# Side-chain replacements in a minibinder against CpaE

The target was the pilus assembly protein CpaE.

Target sequence: MLTVATAQALAAAGILWQPVAGDRFTITQDELSGQVFWISDLTIEVHHYQDQTVLGFNGTTEWALDSVPLDVALWLPREDQLRELIGDRLQSLRRTEAGWEVGVETGGEAAAYLREEVEEAYAAALLALATPDPPPDAPRTEPPSGASS

Starting binder: SQEEYAQIDRTLEGMIAIAPPEKQEYLRKDLALNRKAAAVGSDEDASNMILHMVLLYKRIQKDPAWSPEAKAEVKRLAKESPVLGKFFAGENQ

Structure prediction before any mutation:
């Protein structure tokens, strides 16, 4: 399971959550931090309003009374969701003695991220892709030359 | 688990018994949701119902429609629940 700290870093890097049934989340406030909750058709569903999205409990009509605004919920992406977000930039996944190694390409350069948990390895790679520093000589070291597709 | 659902059921019934009349219908909807979830019995929905109870408790404590005596009874019900009490162990009145 992804740690709260890693999930917070993903959110801060601008990884947007479009919540659907089956998604996992936590609430980082108070005693709820680290507790895992689920969007489900039975108990928790997504409600879209003009100015906000809330996670509400089925069977109630008062979203403001028994609901959680989306912006206080922290998405806990699954391995498959992290992999999909990396997309075509994913080069490799390797099992090693020290854990899982996720290899990605950024700017024509290979990079690898090793973590004990596979979701953490994918998340580390995704964070690197989402928050790259500008190259010192960017015009000469160009990001992926084939990215014009 | 079924025991978690049963404890939530008892807490909601206790809240209904002391709730202002205008709040009772909403609490009965919450009770119905818990009973529907208990019939399916998944651990995911049990965790979600615990979240619901924590949010409901916090809302009740801030709601002026509830008397101070009723708020104190809700606090007693929540803190004495084996399922819910751990979320309020550090809370002071």
């Amino acid at each position: 399971m992804l740690t709260v700290a890693t999930a917070q870093a993903l959110a801060a890097a601008g990884i947007l959550w479009q919540p659907v049934a089956g998604d996992r989340f936590t609430i980082t406030q108070d005693e709820l931090s680290g507790q895992v909750f689920w969007i489900s058709d039975l108990t928790i569903e997504v409600h879209h309003y003009q100015d906000q999205t809330v996670l509400g409990f089925n069977g109630t009509t008062e979203w403001a009374l028994d609901s959680v605004p989306l912006d206080v919920a922290l998405w806990l992406p699954r391995e498959d969701q992290l992999r999909e977000l990396i997309g075509d930039r994913l080069q490799s996944l390797r099992r090693t003695e020290a854990g899982w190694e996720v290899g990605v390409e950024t700017g024509g350069e290979a990079a690898a991220y090793l973590r004990e948990e596979v979701e953490e390895a994918y998340a580390a790679a995704l964070l690197a892709l989402a928050t790259p520093d500008p190259p010192p000589d960017a015009p000469r070291t160009e990001p992926p030359s084939g990215a014009s597709s | 688990s079924q025991e978690e659902y049963a404890q939530i059921d008892r807490t909601l019934e206790g809240m209904i018994a002391i709730a202002p009349p205008e709040k009772q219908e909403y609490l009965r909807k919450d009770l119905a949701l818990n009973r529907k979830a208990a019939a399916v019995g998944s651990d995911e929905d049990a965790s979600n119902m615990i979240l619901h109870m924590v949010l409901l408790y916090k809302r009740i404590q801030k709601d002026p429609a509830w008397s101070p005596e009723a708020k104190a009874e809700v606090k007693r019900l929540a803190k004495e629940s084996p399922v819910l009490g751990k979320f309020f162990a550090g809370e002071n009145q």

Every structure and binding outcome described here was predicted by computation, not measured.

## Lys36Pro/His52Leu

In the starting binder, Lys36 on helix 2 rested against the target's Leu42, and His52 on helix 3 met its Phe57 and Asp66. Replacing both was predicted to disfavor binding, and the starting design remained the incumbent.

The variant could not be placed reliably on the target. Proline lacks the backbone NH that a helix needs, making Pro36 a plausible culprit, though it was not tested alone.

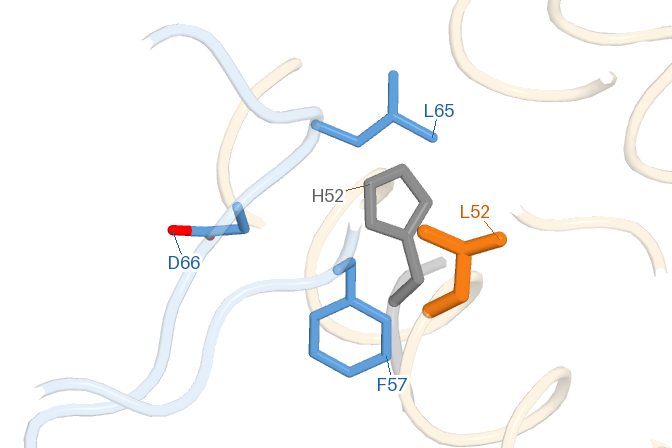
His52Leu beside the target's Phe57, Leu65 and Asp66, with the old side chain gray, the new one orange and target residues blue. Only one of the repeated predictions is pictured each time, with dashes for its possible hydrogen bonds; some don't hold up in repeat predictions, and the text doesn't count them.

## Lys36Asp/Arg59Glu

Lys36 touched the target's Leu42, while Arg59 on helix 3 formed a salt bridge with its Asp66 and lay against Leu65, hydrogen bonding to that backbone. The model said that reversing both charges left the interface about as strong, so the incumbent stayed.

Asp36 and Glu59 only grazed their respective leucines, and the binder's Tyr26 shifted from the target's Glu62 to Trp63. The salt bridge was apparently dispensable in this setting.

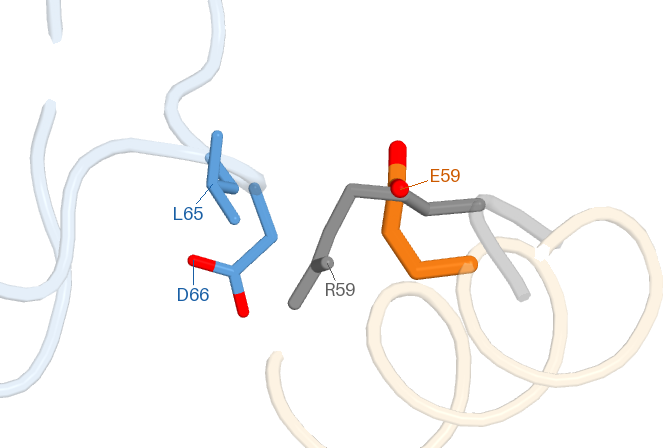
Arg59Glu with the target's Leu65 and Asp66.

## Asp45Ser/Leu51Phe

On helix 3, Asp45 hydrogen bonded to the target's Ser40 and Thr43, and Leu51 nestled among its Phe25, Ile27, Leu32, Phe37 and Phe57. The variant brought a loss in predicted affinity and was dropped.

No trustworthy binding pose emerged. Serine may be too short for the aspartate's hydrogen bonds, or phenylalanine too bulky for the hydrophobic patch.

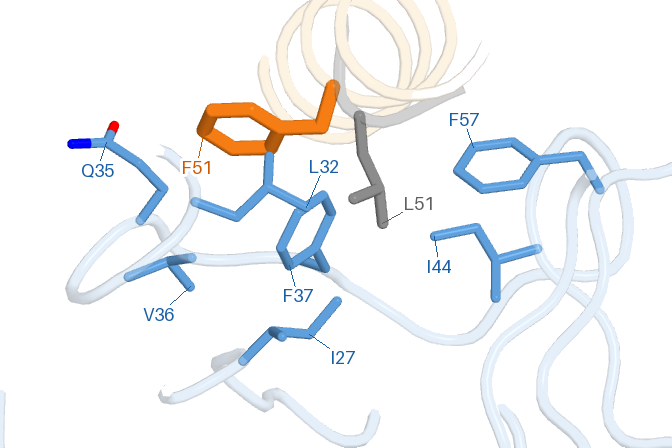
Leu51Phe among target residues including Ile27, Leu32, Phe37 and Phe57.

## Asp45Ser/Leu55Phe

The same replacement of Asp45, partner to the target's Ser40 and Thr43, came with a change at Leu55, which brushed its Phe57, Asp66 and Val68. This variant behaved as a compromised binder in the predictions and was set aside.

Its placement was again uncertain. Suspicion fell on the shared Asp45Ser, although each variant also introduced a large ring that could have been responsible.

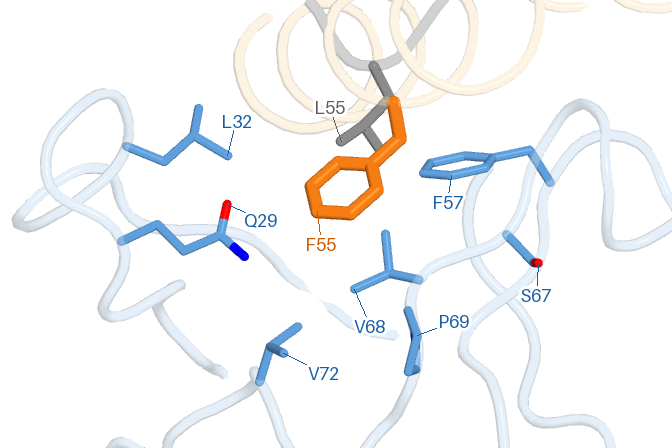
Leu55Phe near the target's Leu32, Phe57, Ser67 and Val68.

## His52Leu/Leu56Ile

His52 sat against the target's Phe57 and Asp66, and Leu56, a turn along helix 3, hardly reached Asp66. With these replacements, the binder was expected to bind more avidly, and it became the incumbent.

Leu52 kept the contact with Phe57, and Ile56 met the target's Trp63. Nonpolar side chains plausibly suited these aromatic partners, though the credit belonged to the pair. The result also pointed toward proline as the trouble in Lys36Pro/His52Leu.

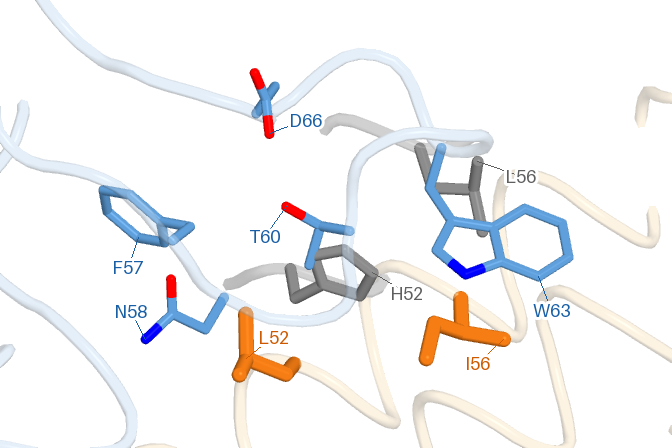
His52Leu/Leu56Ile with the target's Phe57, Trp63 and Asp66.

## Asn48Val/Lys58Asn

Both positions lay on helix 3. Asn48 hydrogen bonded to the target's Thr43 and Trp38 backbone, and Lys58 leaned on its Glu31. The pair had a roughly neutral influence on predicted binding and was not kept.

Val48 traded the hydrogen bonds for packing against the target's Thr43, Ile44 and Phe57, while Asn58 hydrogen bonded to Glu31. The binder's Ser47 took over the bond to the Trp38 backbone, which may have compensated.

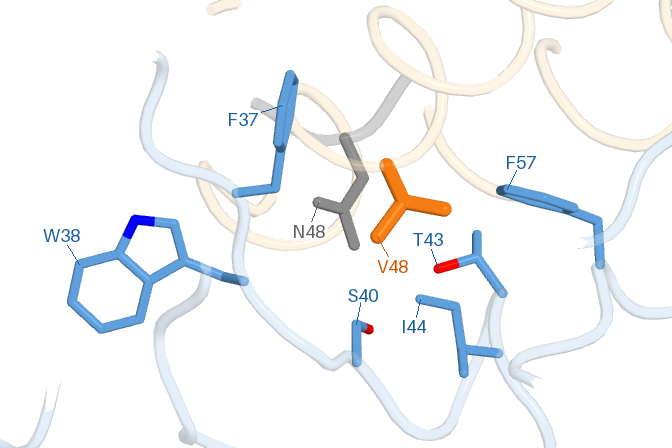
Asn48Val amid the target's Trp38, Thr43, Ile44 and Phe57.

## Val40Phe/Asn48Gln

Val40 on helix 2 skimmed the target's Leu42, and Asn48 bridged its Trp38 backbone and Thr43. According to the model, enlarging both greatly weakened the interface, and the incumbent stood.

Phe40 made no closer contact with Leu42. Gln48 preserved the hydrogen bonds, but the binder's Asp45 lost its bond to the target's Ser40. Extra bulk may have disturbed the fit, although such modest contact changes did not explain so large a drop.

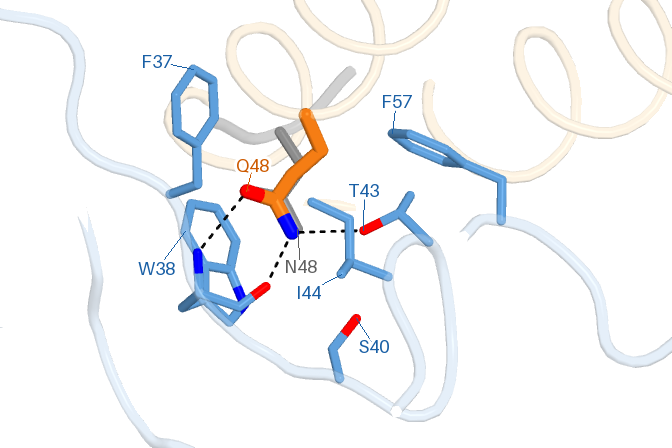
Asn48Gln with the target's Trp38, Ser40, Thr43 and Ile44.

## Tyr26Arg/Leu51Arg

Tyr26 on helix 2 lay against the target's Glu62, and Leu51 against its Leu32, Gln35 and Phe37. Predicted affinity fell with the two arginines, and neither was retained.

Arg26 found no lasting partner. Arg51 hydrogen bonded to Gln35 and still touched Phe37, but both it and the binder's Val54 lost contact with Leu32. A charged group probably suited this greasy patch poorly, and losing the tyrosine may have added to the cost.

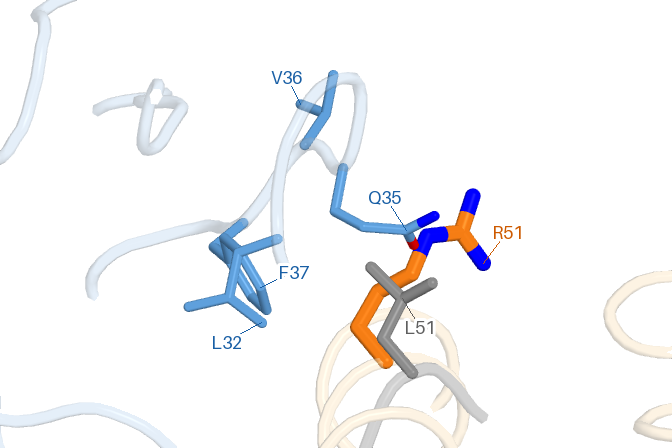
Leu51Arg beside the target's Leu32, Gln35, Val36 and Phe37.

## Glu3Tyr

Glu3, on helix 1, had no persistent contact with the target. The variant was modelled as an improved binder and became the incumbent, carrying Leu52 and Ile56 with it.

Tyr3 did not engage the target either. Elsewhere, the binder's Tyr26 met the target's Thr61, and Ser47 hydrogen bonded to the target's Val36 backbone. Any effect was presumably indirect, since no contact at position 3 accounted for it.

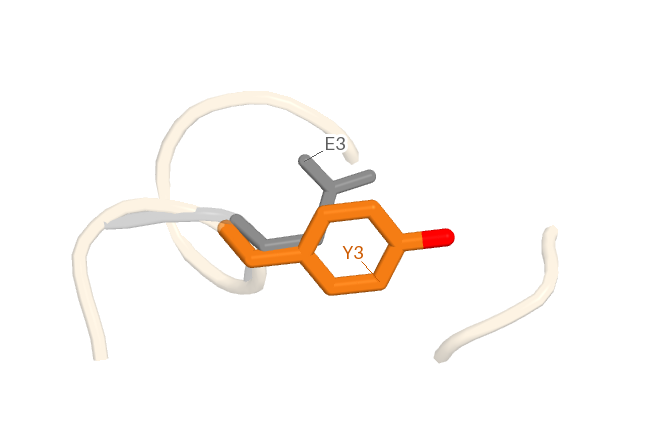
Glu3Tyr, with the old binder laid onto the new pose and no target residue near enough to draw.

## Asp30Arg/Lys86Phe

Asp30 on helix 2 sat near the like-charged Asp66 of the target, while Lys86 on helix 5 had no regular partner there. With both replaced, the binder was predicted to bind much as before, and the incumbent was unchanged.

Arg30 formed a salt bridge with Asp66 and hydrogen bonded to the target's Asn58 backbone, while Phe86 stayed out of contact. The binder's Tyr26 left the target's Thr61 and Glu62 for Asp66. These shifts, or Phe86 itself, may have offset the relief of charge repulsion.

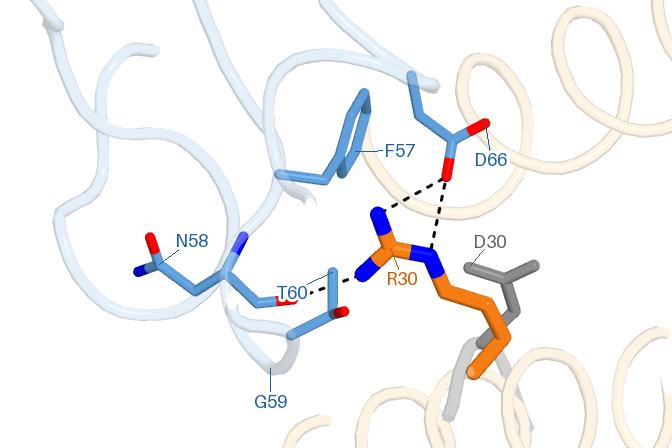
Asp30Arg near the target's Phe57, Asn58, Thr60 and Asp66.

## Asn48Leu/Arg59Leu

Asn48 held the target's Trp38 backbone and Thr43 through hydrogen bonds, and Arg59 paired with its Asp66. Putting leucine at both positions strongly disfavored predicted binding, and the variant was discarded.

The model found no dependable pose. Earlier variants had tolerated Val48 and Glu59, so lost polar bonds alone seemed an insufficient explanation. Position 48 may have lacked room for anything longer than asparagine, which would also fit the glutamine result.

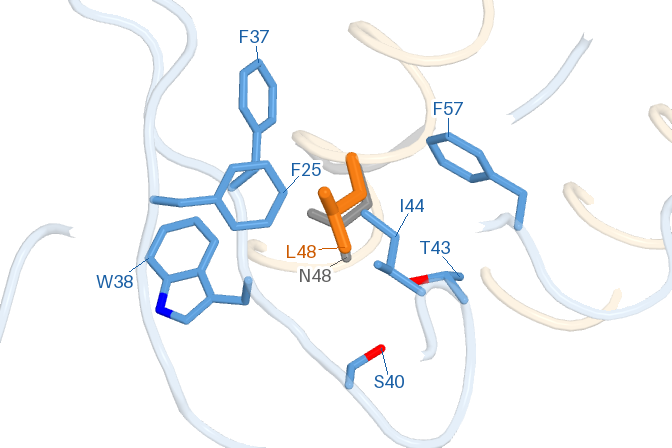
Asn48Leu, laid onto the earlier design's pose, near the target's Trp38, Thr43, Ile44 and Phe57.

## Leu33Thr/Glu44Asp

Leu33 on helix 2 covered the target's Thr43, Phe57 and Asn58, and Glu44 on helix 3 lay along its Trp38. The model said that shortening both weakened the interface severely, so the incumbent remained.

Thr33 gave up that packing for a hydrogen bond to the Asn58 backbone. Asp44 still touched Trp38, but the binder's Ser47 lost its bond to the target's Val36. The missing leucine surface was a likely cause, and both new residues also tend to form helices less readily.

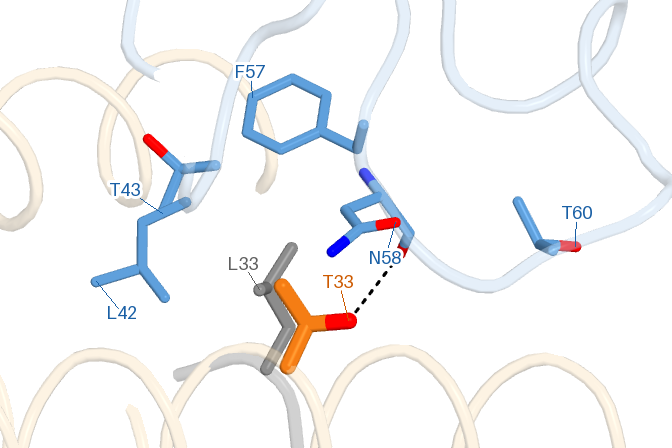
Leu33Thr with the target's Thr43, Phe57 and Asn58.

## Lys23Gln/Asp30Arg

Lys23 on helix 2 made no sustained contact with the target, and Asp30 still faced its Asp66. This variant gained predicted affinity and became the incumbent.

Gln23 stayed clear of the target. This time Arg30 rested on the target's Phe57 and hydrogen bonded to the backbone of Phe57 and Asn58, while the binder's Tyr26 engaged the target's Leu65 and Asp66. That arginine placement may have helped, but since Asp30Arg/Lys86Phe had been neutral, the accompanying replacement could also have mattered.

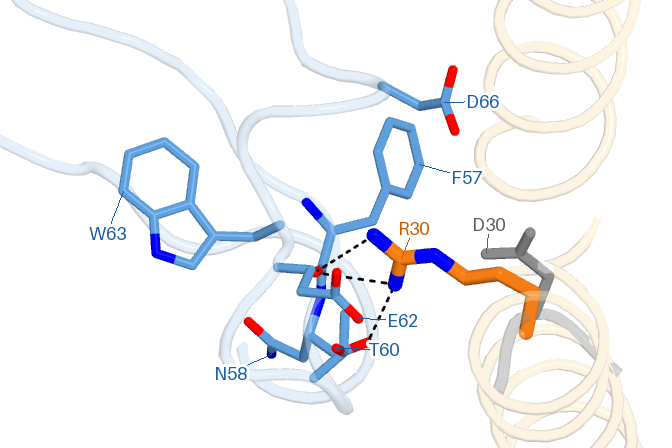
Asp30Arg beside the target's Phe57, Asn58, Trp63 and Asp66.

## Arg30Lys

Arg30 gripped the backbone of the target's Phe57 and Asn58. The lysine variant behaved as a poorer binder in the model, and arginine stayed.

Lys30 touched the target's Thr60 and formed a salt bridge with Asp66, but the backbone bonds vanished, and the binder's Ile56 and Arg59 no longer pressed against Asp66. This single replacement suggested that positive charge was not enough. Arginine's broad, flat guanidinium group probably served the backbone carbonyls better.

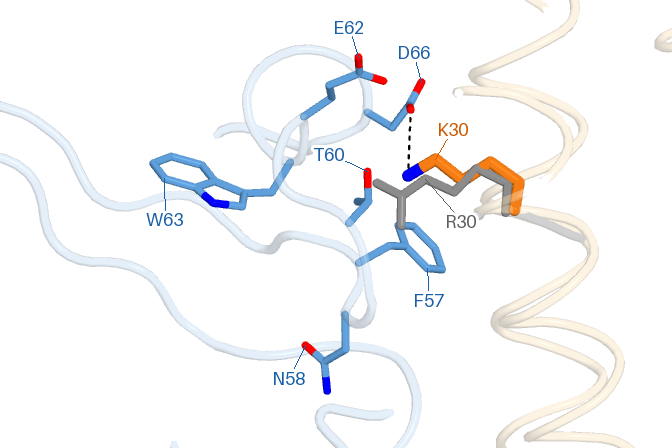
Arg30Lys with the target's Phe57, Asn58, Thr60 and Asp66.

## Arg30Gln/Val54Ala

Arg30 bonded to the target's backbone at Phe57 and Asn58, and Val54 on helix 3 touched its Leu32. With these replacements, the binder was expected to bind less avidly, and the incumbent held.

Gln30 only just reached the target's Thr60, and Ala54 scarcely met Leu32. Both shorter side chains gave up contacts, so either could have caused the decline.

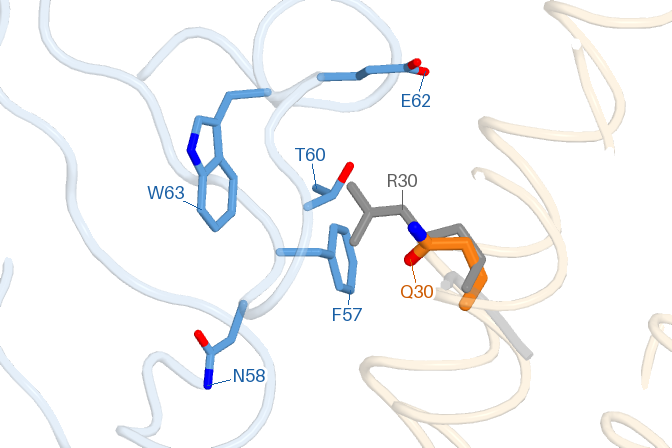
Arg30Gln near the target's Phe57, Asn58 and Thr60.

## Ala37Met

Ala37 on helix 2 made only glancing contact with the target's Leu42 and Thr43. Methionine here was predicted to disfavor binding strongly and was not adopted.

Met37 did settle against both residues. However, the binder's Arg30 lost its bond to the target's Phe57 backbone and paired with Asp66, while Tyr26 and Lys29 lost contact with the target's Glu62 and Thr60, respectively. The longer side chain may have wedged helix 2 out of position.

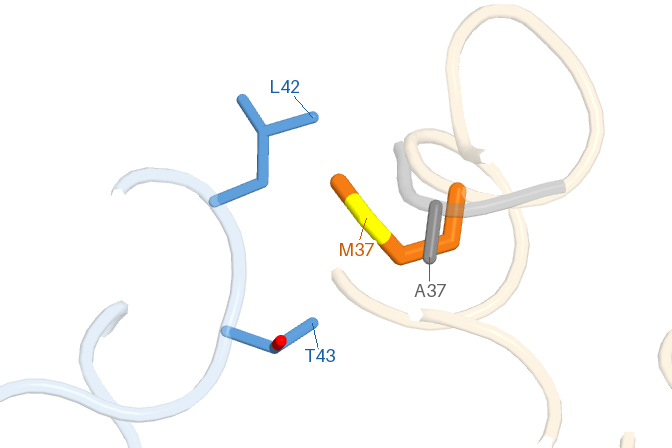
Ala37Met against the target's Leu42 and Thr43.

## The best design and what CpaE wants

The best design carried Glu3Tyr/Lys23Gln/Asp30Arg/His52Leu/Leu56Ile. It was predicted to bind far better than the starting design, with a confidently modelled interface.

Final binder: SQYEYAQIDRTLEGMIAIAPPEQQEYLRKRLALNRKAAAVGSDEDASNMILLMVLIYKRIQKDPAWSPEAKAEVKRLAKESPVLGKFFAGENQ

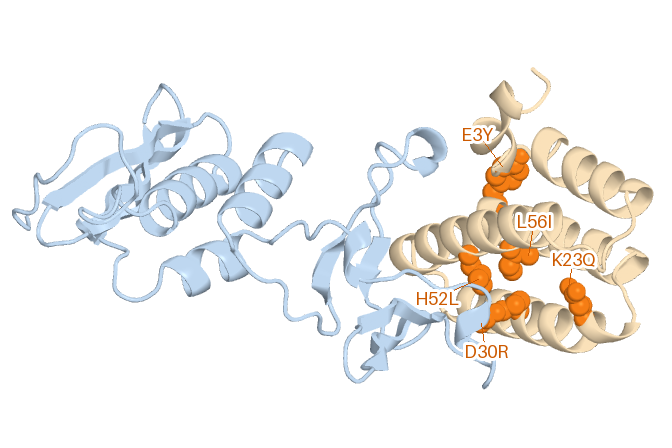
The final complex, with the target pale blue, the binder pale orange and the side chains that differ from the start as orange spheres.

The predictions favored a binder that presented helices 2 and 3 with moderately sized nonpolar side chains. Leu51 filled the target's patch of Phe25, Ile27, Phe37 and Phe57, with Leu52 on Phe57, Val54 on Leu32, and Leu33 on Thr43 and Asn58. Ile56 came with Leu52 and finished beside the target's Asp66.

Around that core, the models favored arginine at position 30 for the target's Phe57 and Asn58 backbone, and retained Tyr26 beside its Leu65 and Asp66. They supported keeping Asp45 for the target's Ser40 and Thr43, and a compact residue at 48, either asparagine or possibly valine. Salt bridges to Asp66 were no guarantee of better predicted binding, while Tyr3 helped without touching the target.

The clearest things to avoid were methionine in place of Ala37 and lysine in place of Arg30, each tested alone. Paired replacements also counselled against proline at 36, a shorter polar residue at 33, serine at 45, longer side chains at 48, and extra bulk or charge at 51.